Interviewer: The target is the putative nitroreductase TM1586 domain-containing protein.

Target sequence: MVKEVMMTLREAMEKRHMVRKYKDEVIPQDVVKALEERIQECNQKYSLHFFLKTEDGAAFAELIDKLITKNAKNYIVLAGDEKEGVEERVGYASADIMLYAQTLGLNTWWVGASFNKEAVAKLSPEHPVYGVISIGYGETQGTPHASKEDFEVCSYEGTVPDWFKEGVEYALMAPTAYNRQSFYLKGKGNEVQFTYKEGEFQGIDSGLVKYHFEAAAGKENFHWV

Starting minibinder: DERARRRFKELLREMSDQPDEFIEELADALMAYAAENASPNSEKYEPGSPEMQELIRKLLYGY

This is the structural model for those sequences.
Amino acid sequence: MVKEVMMTLREAMEKRHMVRKYKDEVIPQDVVKALEERIQECNQKYSLHFFLKTEDGAAFAELIDKLITKNAKNYIVLAGDEKEGVEERVGYASADIMLYAQTLGLNTWWVGASFNKEAVAKLSPEHPVYGVISIGYGETQGTPHASKEDFEVCSYEGTVPDWFKEGVEYALMAPTAYNRQSFYLKGKGNEVQFTYKEGEFQGIDSGLVKYHFEAAAGKENFHWV
Amino acid sequence: DERARRRFKELLREMSDQPDEFIEELADALMAYAAENASPNSEKYEPGSPEMQELIRKLLYGY
Repeated sequence: MVKEVMMTLREAMEKRHMVRKYKDEVIPQDVVKALEERIQECNQKYSLHFFLKTEDGAAFAELIDKLITKNAKNYIVLAGDEKEGVEERVGYASADIMLYAQTLGLNTWWVGASFNKEAVAKLSPEHPVYGVISIGYGETQGTPHASKEDFEVCSYEGTVPDWFKEGVEYALMAPTAYNRQSFYLKGKGNEVQFTYKEGEFQGIDSGLVKYHFEAAAGKENFHWV
Repeated sequence: DERARRRFKELLREMSDQPDEFIEELADALMAYAAENASPNSEKYEPGSPEMQELIRKLLYGY
């Protein structure tokens, strides 16, 4: 039986940090099953082809990987069809799964380019791979990323409601490429406009950040415009 | 050496907003990687080389 969830989604957002060095500890089968079920729910909701690999070092077998990781033997292959919006859906589902893993006591690292692409592509011959999520029981829990101030990433017309303020606070906890946090949130009434700097990371980072904002702000309080 | 390590840290800071702790760790890894691979083509593994800048970009695309 999977352990009861020990933390809330908000607590998971506060505690999730990049972790690349793991204890030499096997993920128990009931936890693996819980992860696989959540992954399949995301695949169905977002039209993706994510899957979990356990006790498999192939994604991190290169010298540089061995220098920056420890016991990186479990990972999620972030596969999906090359269709409009797939990168944002990848980012959104990644946030869902990483935060779920955090609630199970697992630690994660989202990897876009520094994994063995050839080895991982062989595992997903029919679907392009957008990255991997490394997963395991961390030697540490990691440390918070450096972050921008609220005023750098948002504005609101009128008195700022609590849901928007909290949404921004937790959006800044989302991981972003190069830790640049290149998003902007503009609020008015119950409307929120999201923008992200154009470029290679725009889609995935947008999904990651939107998930965090929604989780804290509450989707009943606003809609994206 | 110390000059190469300093140059790696400069590149990592120019290309990202990562915290100092991570920058130091990546610089150590890049130094070890360069040392292991620098056999006959040592200039290819210098901090400013196109090859090392691409590796840095890839390492920074992890979060």

Designer: Every structure and every change in binding here is a computed prediction, with no measurement to confirm it.

Interviewer: The first step is R57K, in the binder's third helix. R57 forms a salt bridge with target E200 and a backbone hydrogen bond to target Y178. Is the variant predicted to be a stronger binder?

Designer: No, a weaker one. Lysine loses both interactions and only grazes Y178. The charge is unchanged, so arginine's reach and broad charged tip probably matter.

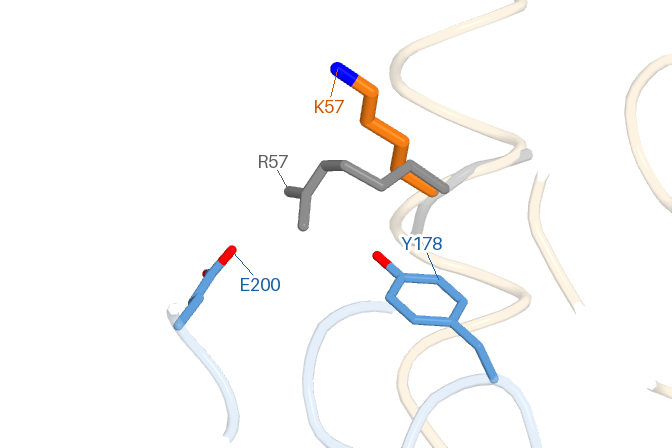
R57K beside target Y178 and E200, with the old side chain gray, the new one orange and target residues blue. Here and below, any dashes link polar atoms that lie close in one sampled model; the description keeps to bonds found in a majority of the models.

Interviewer: Next come A29K and L59M. In the second helix, A29 brushes target I64, L67 and I68; in the third, L59 rests on I64. Which is predicted to bind more tightly, this variant or the running best?

Designer: The running best, by far. The variant has no reliably modelled position on the target. Lysine may suit that hydrophobic patch poorly, but either mutation could be responsible.

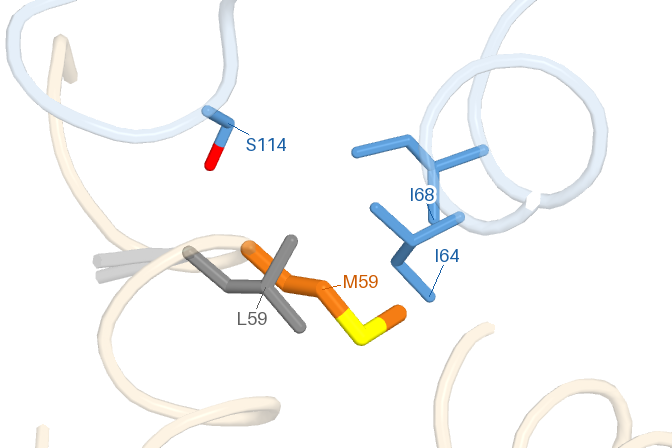
L59M with target I64, I68 and S114.

Interviewer: Q18R and G62A are both in loops. Q18 lies against target Y178, and G62 skims target M18 and W109 through V111. Tell me what they do to predicted affinity.

Designer: They lower it. The arginine adds contact with target N179 and the alanine meets W109, but binder E14 and D17 lose their bonds to target R180. Extra positive charge near R180 may be unwelcome, though neither mutation is isolated.

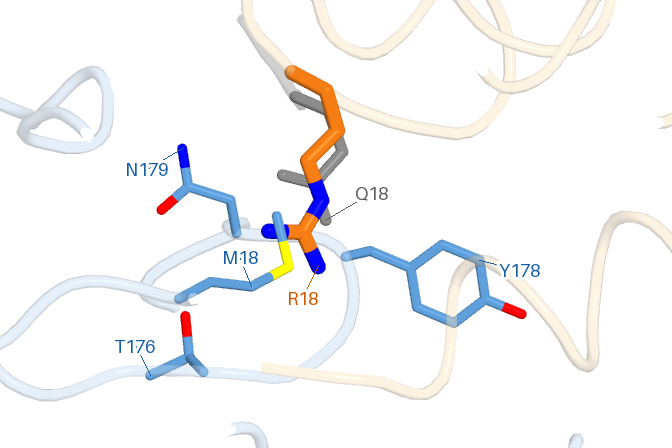
Q18R with target M18, T176, Y178 and N179.

Interviewer: G62S changes that same lightly touching glycine on its own. Do the predictions make it worth pursuing for binding?

Designer: Yes, it's predicted to bind better and becomes the running best. Serine sits against target W109 and hydrogen-bonds to it, while binder Y61 gains contact with target Y178. A small polar side chain seems to anchor the tail, even though binder E14 again lets go of target R180.

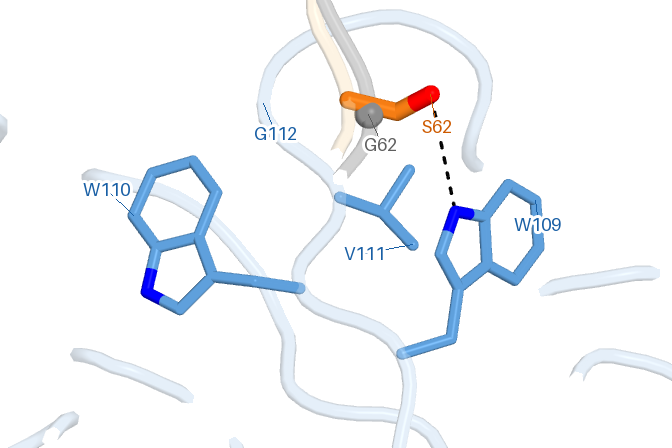
G62S with target W109, W110, V111 and G112.

Interviewer: E36Y replaces a second-helix glutamate that leans on target L63. Is this a stronger binder in the model?

Designer: No, it's predicted to bind about as well, so E36 stays. Tyrosine touches the same leucine, and its ring apparently finds nothing more to grip.

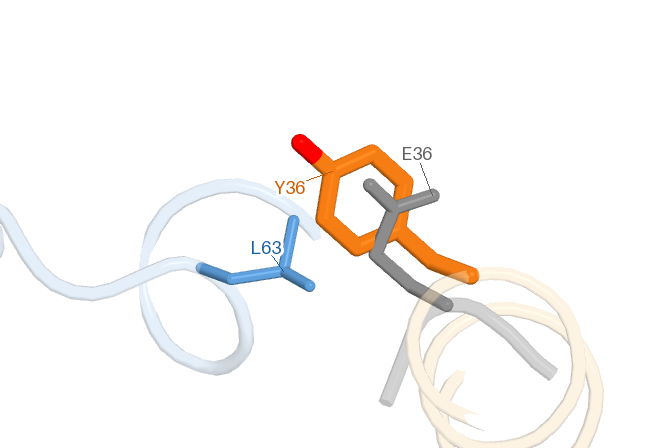
E36Y with target L63.

Interviewer: Now F22V and E36L, both in the second helix. F22 lies against target M18 and R20, and E36 against target L63. Compared with the running best, which is expected to bind more tightly?

Designer: Neither; they look equivalent, and the running best stands. Valine keeps M18 but loses R20, while leucine adds target L67. The effects may cancel, or both may be small.

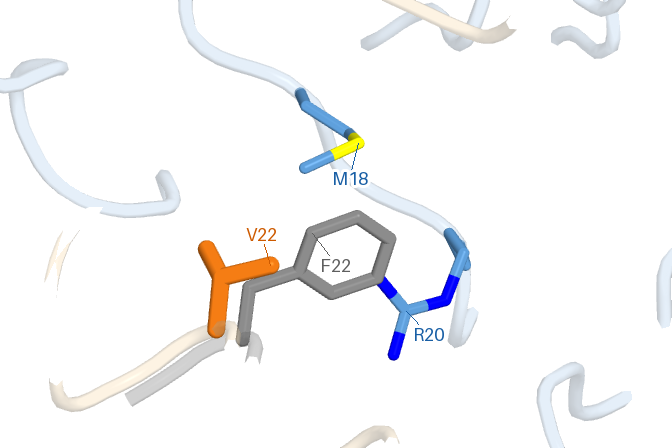
F22V with target M18 and R20.

Interviewer: Take S16L with Y33F. Loop residue S16 touches target Y178, and Y33, in the second helix, covers target L63 and I64. What happens to predicted affinity?

Designer: It falls sharply, and the model can't place the binder with any certainty. Leucine might disturb the loop, or the tyrosine's hydroxyl might matter, but there are no dependable contacts to decide between them.

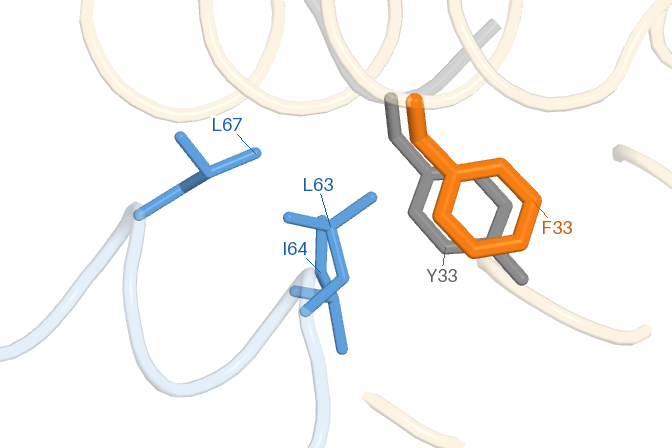
Y33F with target L63, I64 and L67.

Interviewer: E25K comes with L59Y. E25, in the second helix, makes salt bridges with target R20 and K21, and L59 sits on target I64. Is the pair worth pursuing?

Designer: No, it's predicted to bind far worse, with no trustworthy arrangement of the complex. Lysine would face two positive residues, and tyrosine may crowd I64. Either could explain it.

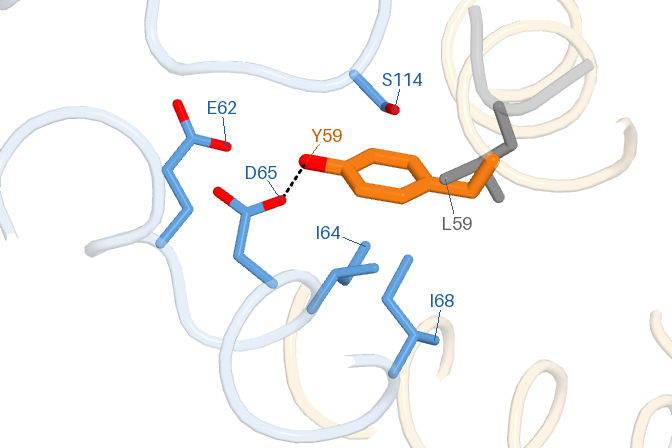
L59Y with target E62, I64, D65, I68 and S114.

Interviewer: Next are P19D and Y63R. Loop residue P19 hardly reaches target A146 and N179. The binder's terminal Y63 rests on target W110 and P175, pairing backbones with W110. Is this a stronger binder?

Designer: Yes, it's predicted to be stronger, and both mutations carry forward. D19 meets target H145 and A146 and hydrogen-bonds to the A146 backbone. R63 keeps the W110 pairing, lies along target P175 through A177, I204 and L208, and forms a salt bridge with target D205. Both plausibly help, but I can't divide the credit.

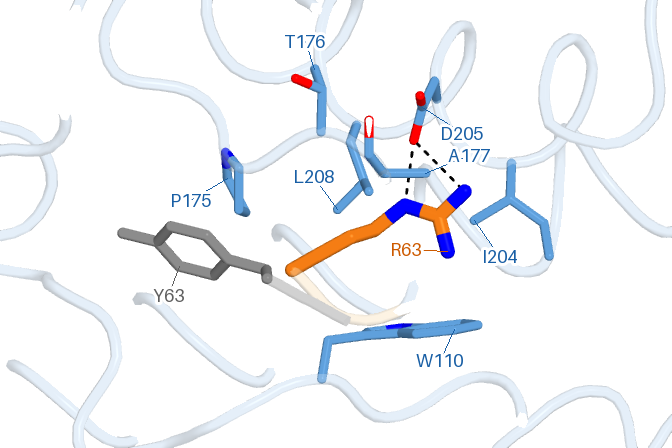
Y63R with target W110, P175, T176, A177, I204, D205 and L208.

Interviewer: L26F and A29F enlarge two second-helix residues. L26 just reaches target I68, and A29 grazes target I64, L67 and I68. Which does the model favor, variant or running best?

Designer: The running best, by a wide margin. Both rings contact I64, and F29 also meets target L63 and L67, but binder Q18 and D19 lose contacts. The added bulk may push the binder out of position.

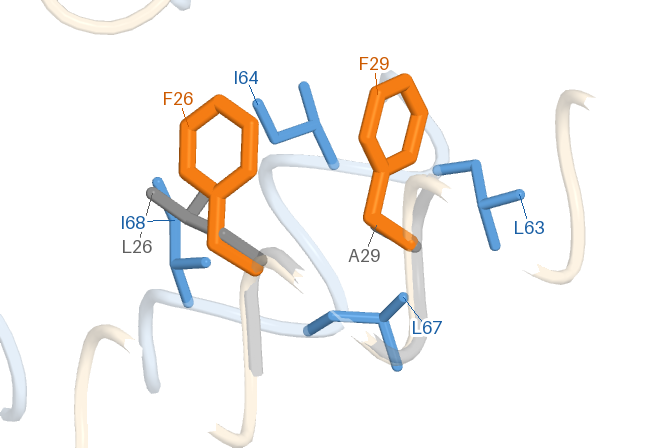
A29F and L26F with target L63, I64, L67 and I68, the old binder overlaid on the new pose.

Interviewer: Then D19L and S62F. D19 touches target H145 and hydrogen-bonds to target A146; S62 hydrogen-bonds to target W109. What do these loop mutations do to computed affinity?

Designer: They lower it greatly, leaving no credible docked structure. Both remove side chains that can hydrogen-bond, and phenylalanine may be too large for its spot. Their shares are unknown.

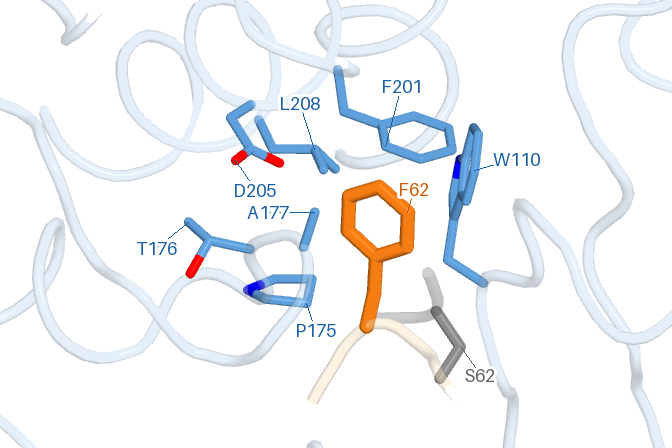
S62F with target W110, P175, T176, A177, F201, D205 and L208.

Interviewer: Consider M15L with R63Y. M15, in the first helix, makes a backbone hydrogen bond to target R180, and R63 pairs with target W110 and D205. Are they worth pursuing?

Designer: Not for binding, which is predicted to be unchanged, so neither is kept. Leucine preserves the backbone bond. Tyrosine keeps the W110 pairing and hydrogen-bonds to D205, suggesting that either large side chain with a polar tip can serve here.

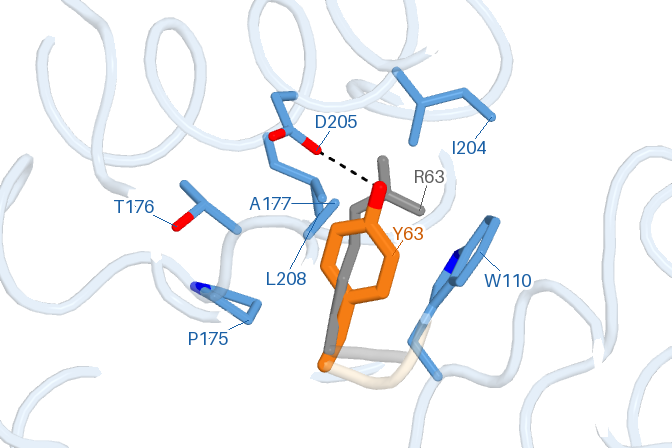
R63Y with target W110, P175, T176, A177, I204, D205 and L208.

Interviewer: Now D17K and F22Y. Loop residue D17 has backbone hydrogen bonds with target Y178 and N179 and a salt bridge with target R180. F22 rests on target M18 and R20. Is the variant stronger?

Designer: No, predicted binding is about the same, and the running best stays. Tyrosine keeps phenylalanine's contacts. Lysine gives up the salt bridge but retains both backbone bonds, which may matter more than charge. Binder D19 also loses its hold on target H145 and A146 without evident cost.

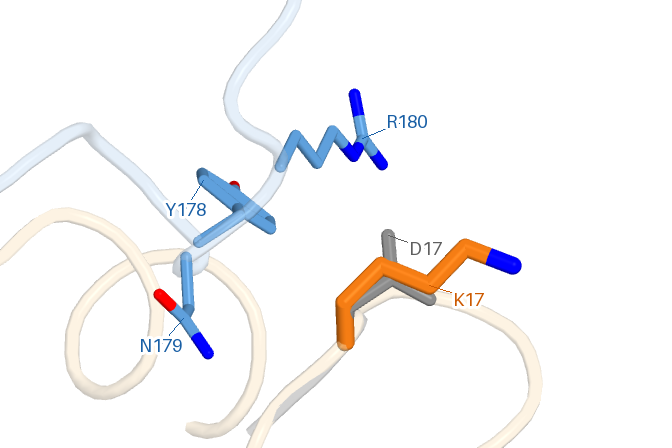
D17K with target Y178, N179 and R180.

Interviewer: A29F is now paired with L60Y. A29 skims target I64, L67 and I68, while L60, in the third helix, lies against target Y178 and pairs backbones with it. Which should bind more tightly, this or the running best?

Designer: The running best is far ahead in the prediction, and the variant's placement is uncertain. Crowding at position 29 would fit the earlier results, though tyrosine could also disturb the fit against Y178.

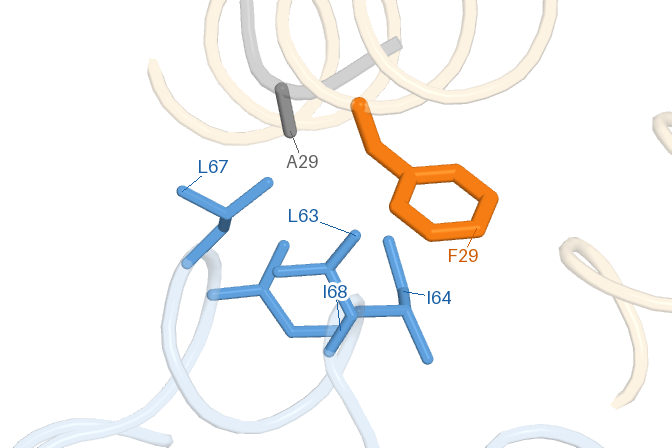
A29F with target L63, I64, L67 and I68.

Interviewer: Next, A32V and Y61A. A32, in the second helix, touches target L67. Y61, in the third, contacts target G112, A113, A177, Y178 and F201 and pairs backbones with G112. Tell me the effect on predicted affinity.

Designer: It rises, and both join the running best. Valine stays on L67, while alanine keeps only Y178 and F201. Elsewhere, binder L26 settles onto target I68, and binder R57 now lies against Y178, with a different hydrogen bond to it. Removing the ring may let the binder seat better, or valine may fill its space better; neither is tested alone.

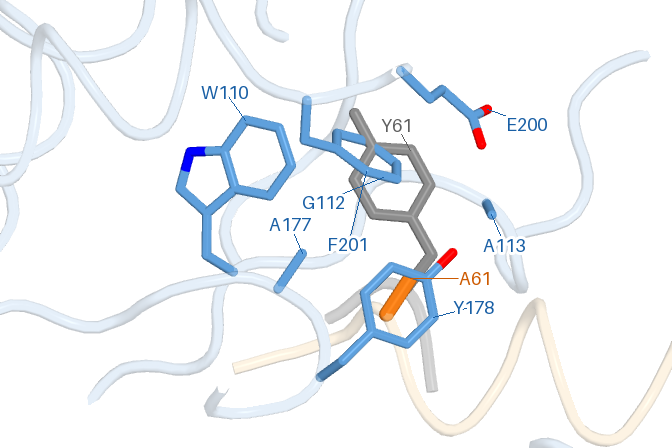
Y61A with target W110, G112, A113, A177, Y178, E200 and F201.

Interviewer: L60K changes only the leucine that rests on target Y178 and shares a backbone hydrogen bond with it. Is that worth pursuing?

Designer: No, it's predicted to bind far worse. Lysine keeps both contacts, but binder R57 loses its hydrogen bond to Y178, A61 loses touch with Y178, and S62 leaves target V111. A compact hydrophobic side chain here probably holds its neighbors in place.

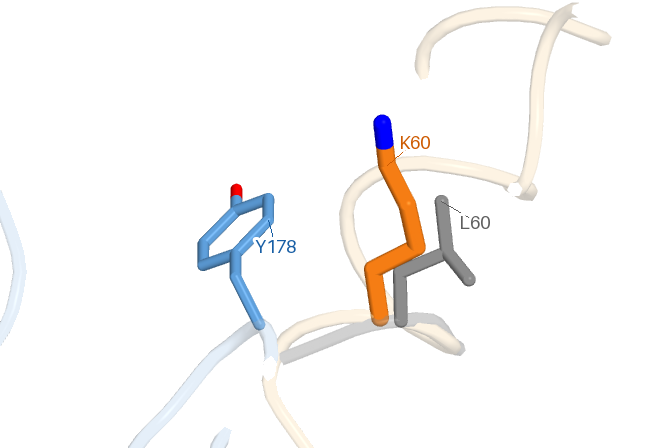
L60K with target Y178.

Interviewer: Take D19N with E36R. D19 contacts target H145 and the backbone of target A146, and E36 touches target L63. Is this a stronger binder?

Designer: No, it's expected to bind about as well, so neither is adopted. Asparagine hydrogen-bonds to the backbone of target P144 instead, binder E21 gains a bond to target T143, and arginine still touches L63. That target loop seems to offer interchangeable polar partners.

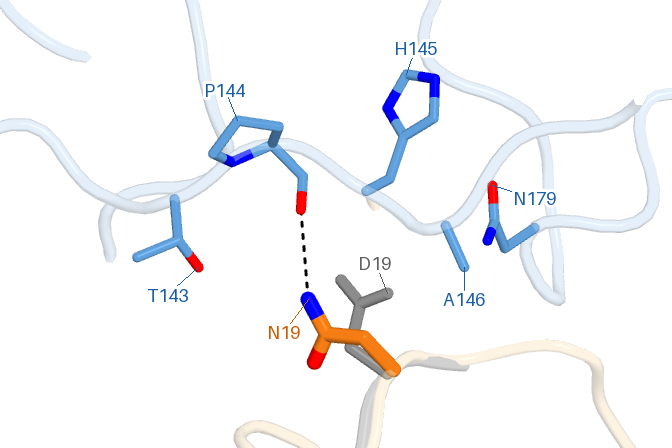
D19N with target T143, P144, H145, A146 and N179.

Interviewer: Now A29W and R63I. A29 lightly touches target I64, L67 and I68. R63 pairs backbones with target W110, contacts target P175 through A177 and F201, and forms a salt bridge with target D205. Which is predicted to bind more tightly, variant or running best?

Designer: The running best, by a long way. Tryptophan reaches target R20 and I68, while binder L26 and D19 lose contacts. Isoleucine keeps the W110 pairing but has no bond to D205. Crowding and the lost polar partner could both contribute.

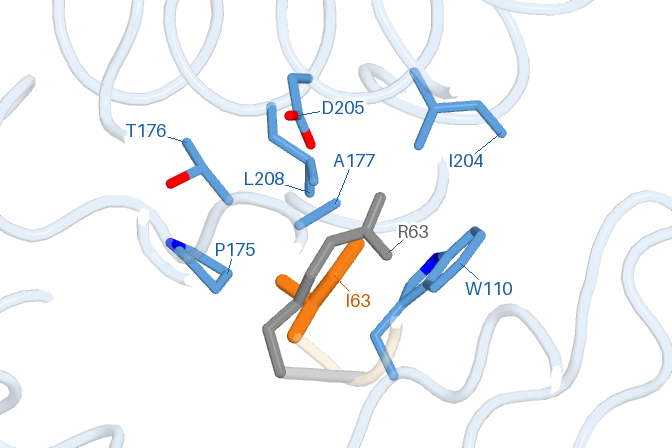
R63I with target W110, P175, T176, A177, I204, D205 and L208.

Interviewer: Which design is best overall?

Designer: The one carrying P19D, A32V, Y61A, G62S and Y63R. It's predicted to bind far better than the start, with a confidently modelled interface.

Final sequence: DERARRRFKELLREMSDQDDEFIEELADALMVYAAENASPNSEKYEPGSPEMQELIRKLLASR

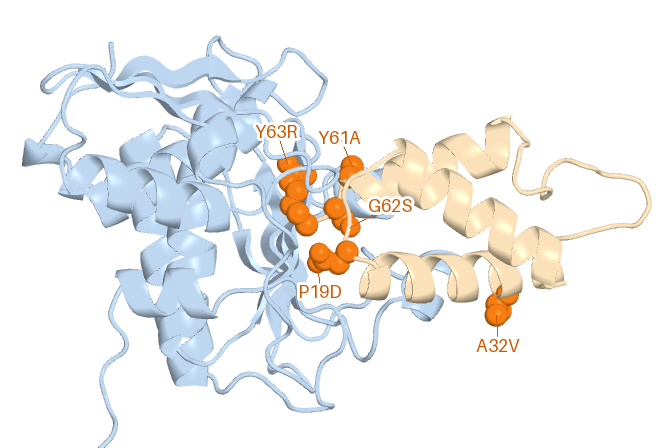
The whole final complex, with the target pale blue, the binder pale orange and side chains that differ from the start as orange spheres.

Interviewer: What does this target want from a binder?

Designer: The predictions favor backbone pairing with target Y178, through binder positions 17 and 60, and with target W110, through position 63. Single mutations support arginine at binder 57, facing target E200, leucine at 60, and serine at 62, against target W109.

Paired mutations give softer guidance. They favor arginine or tyrosine at binder 63 to reach target D205, a polar residue at 19, and valine at 32 together with alanine at 61. The best design also keeps binder E25 opposite target R20 and K21, and binder Y33 and L59 on the hydrophobic patch around target I64. Binder positions 22 and 36 look tolerant.

The predictions argue against lysine at binder 57 or 60, and against bulk at 29, where every larger residue fared far worse, though always alongside another mutation. Even on a hydrophobic surface, they favor a close fit over extra size.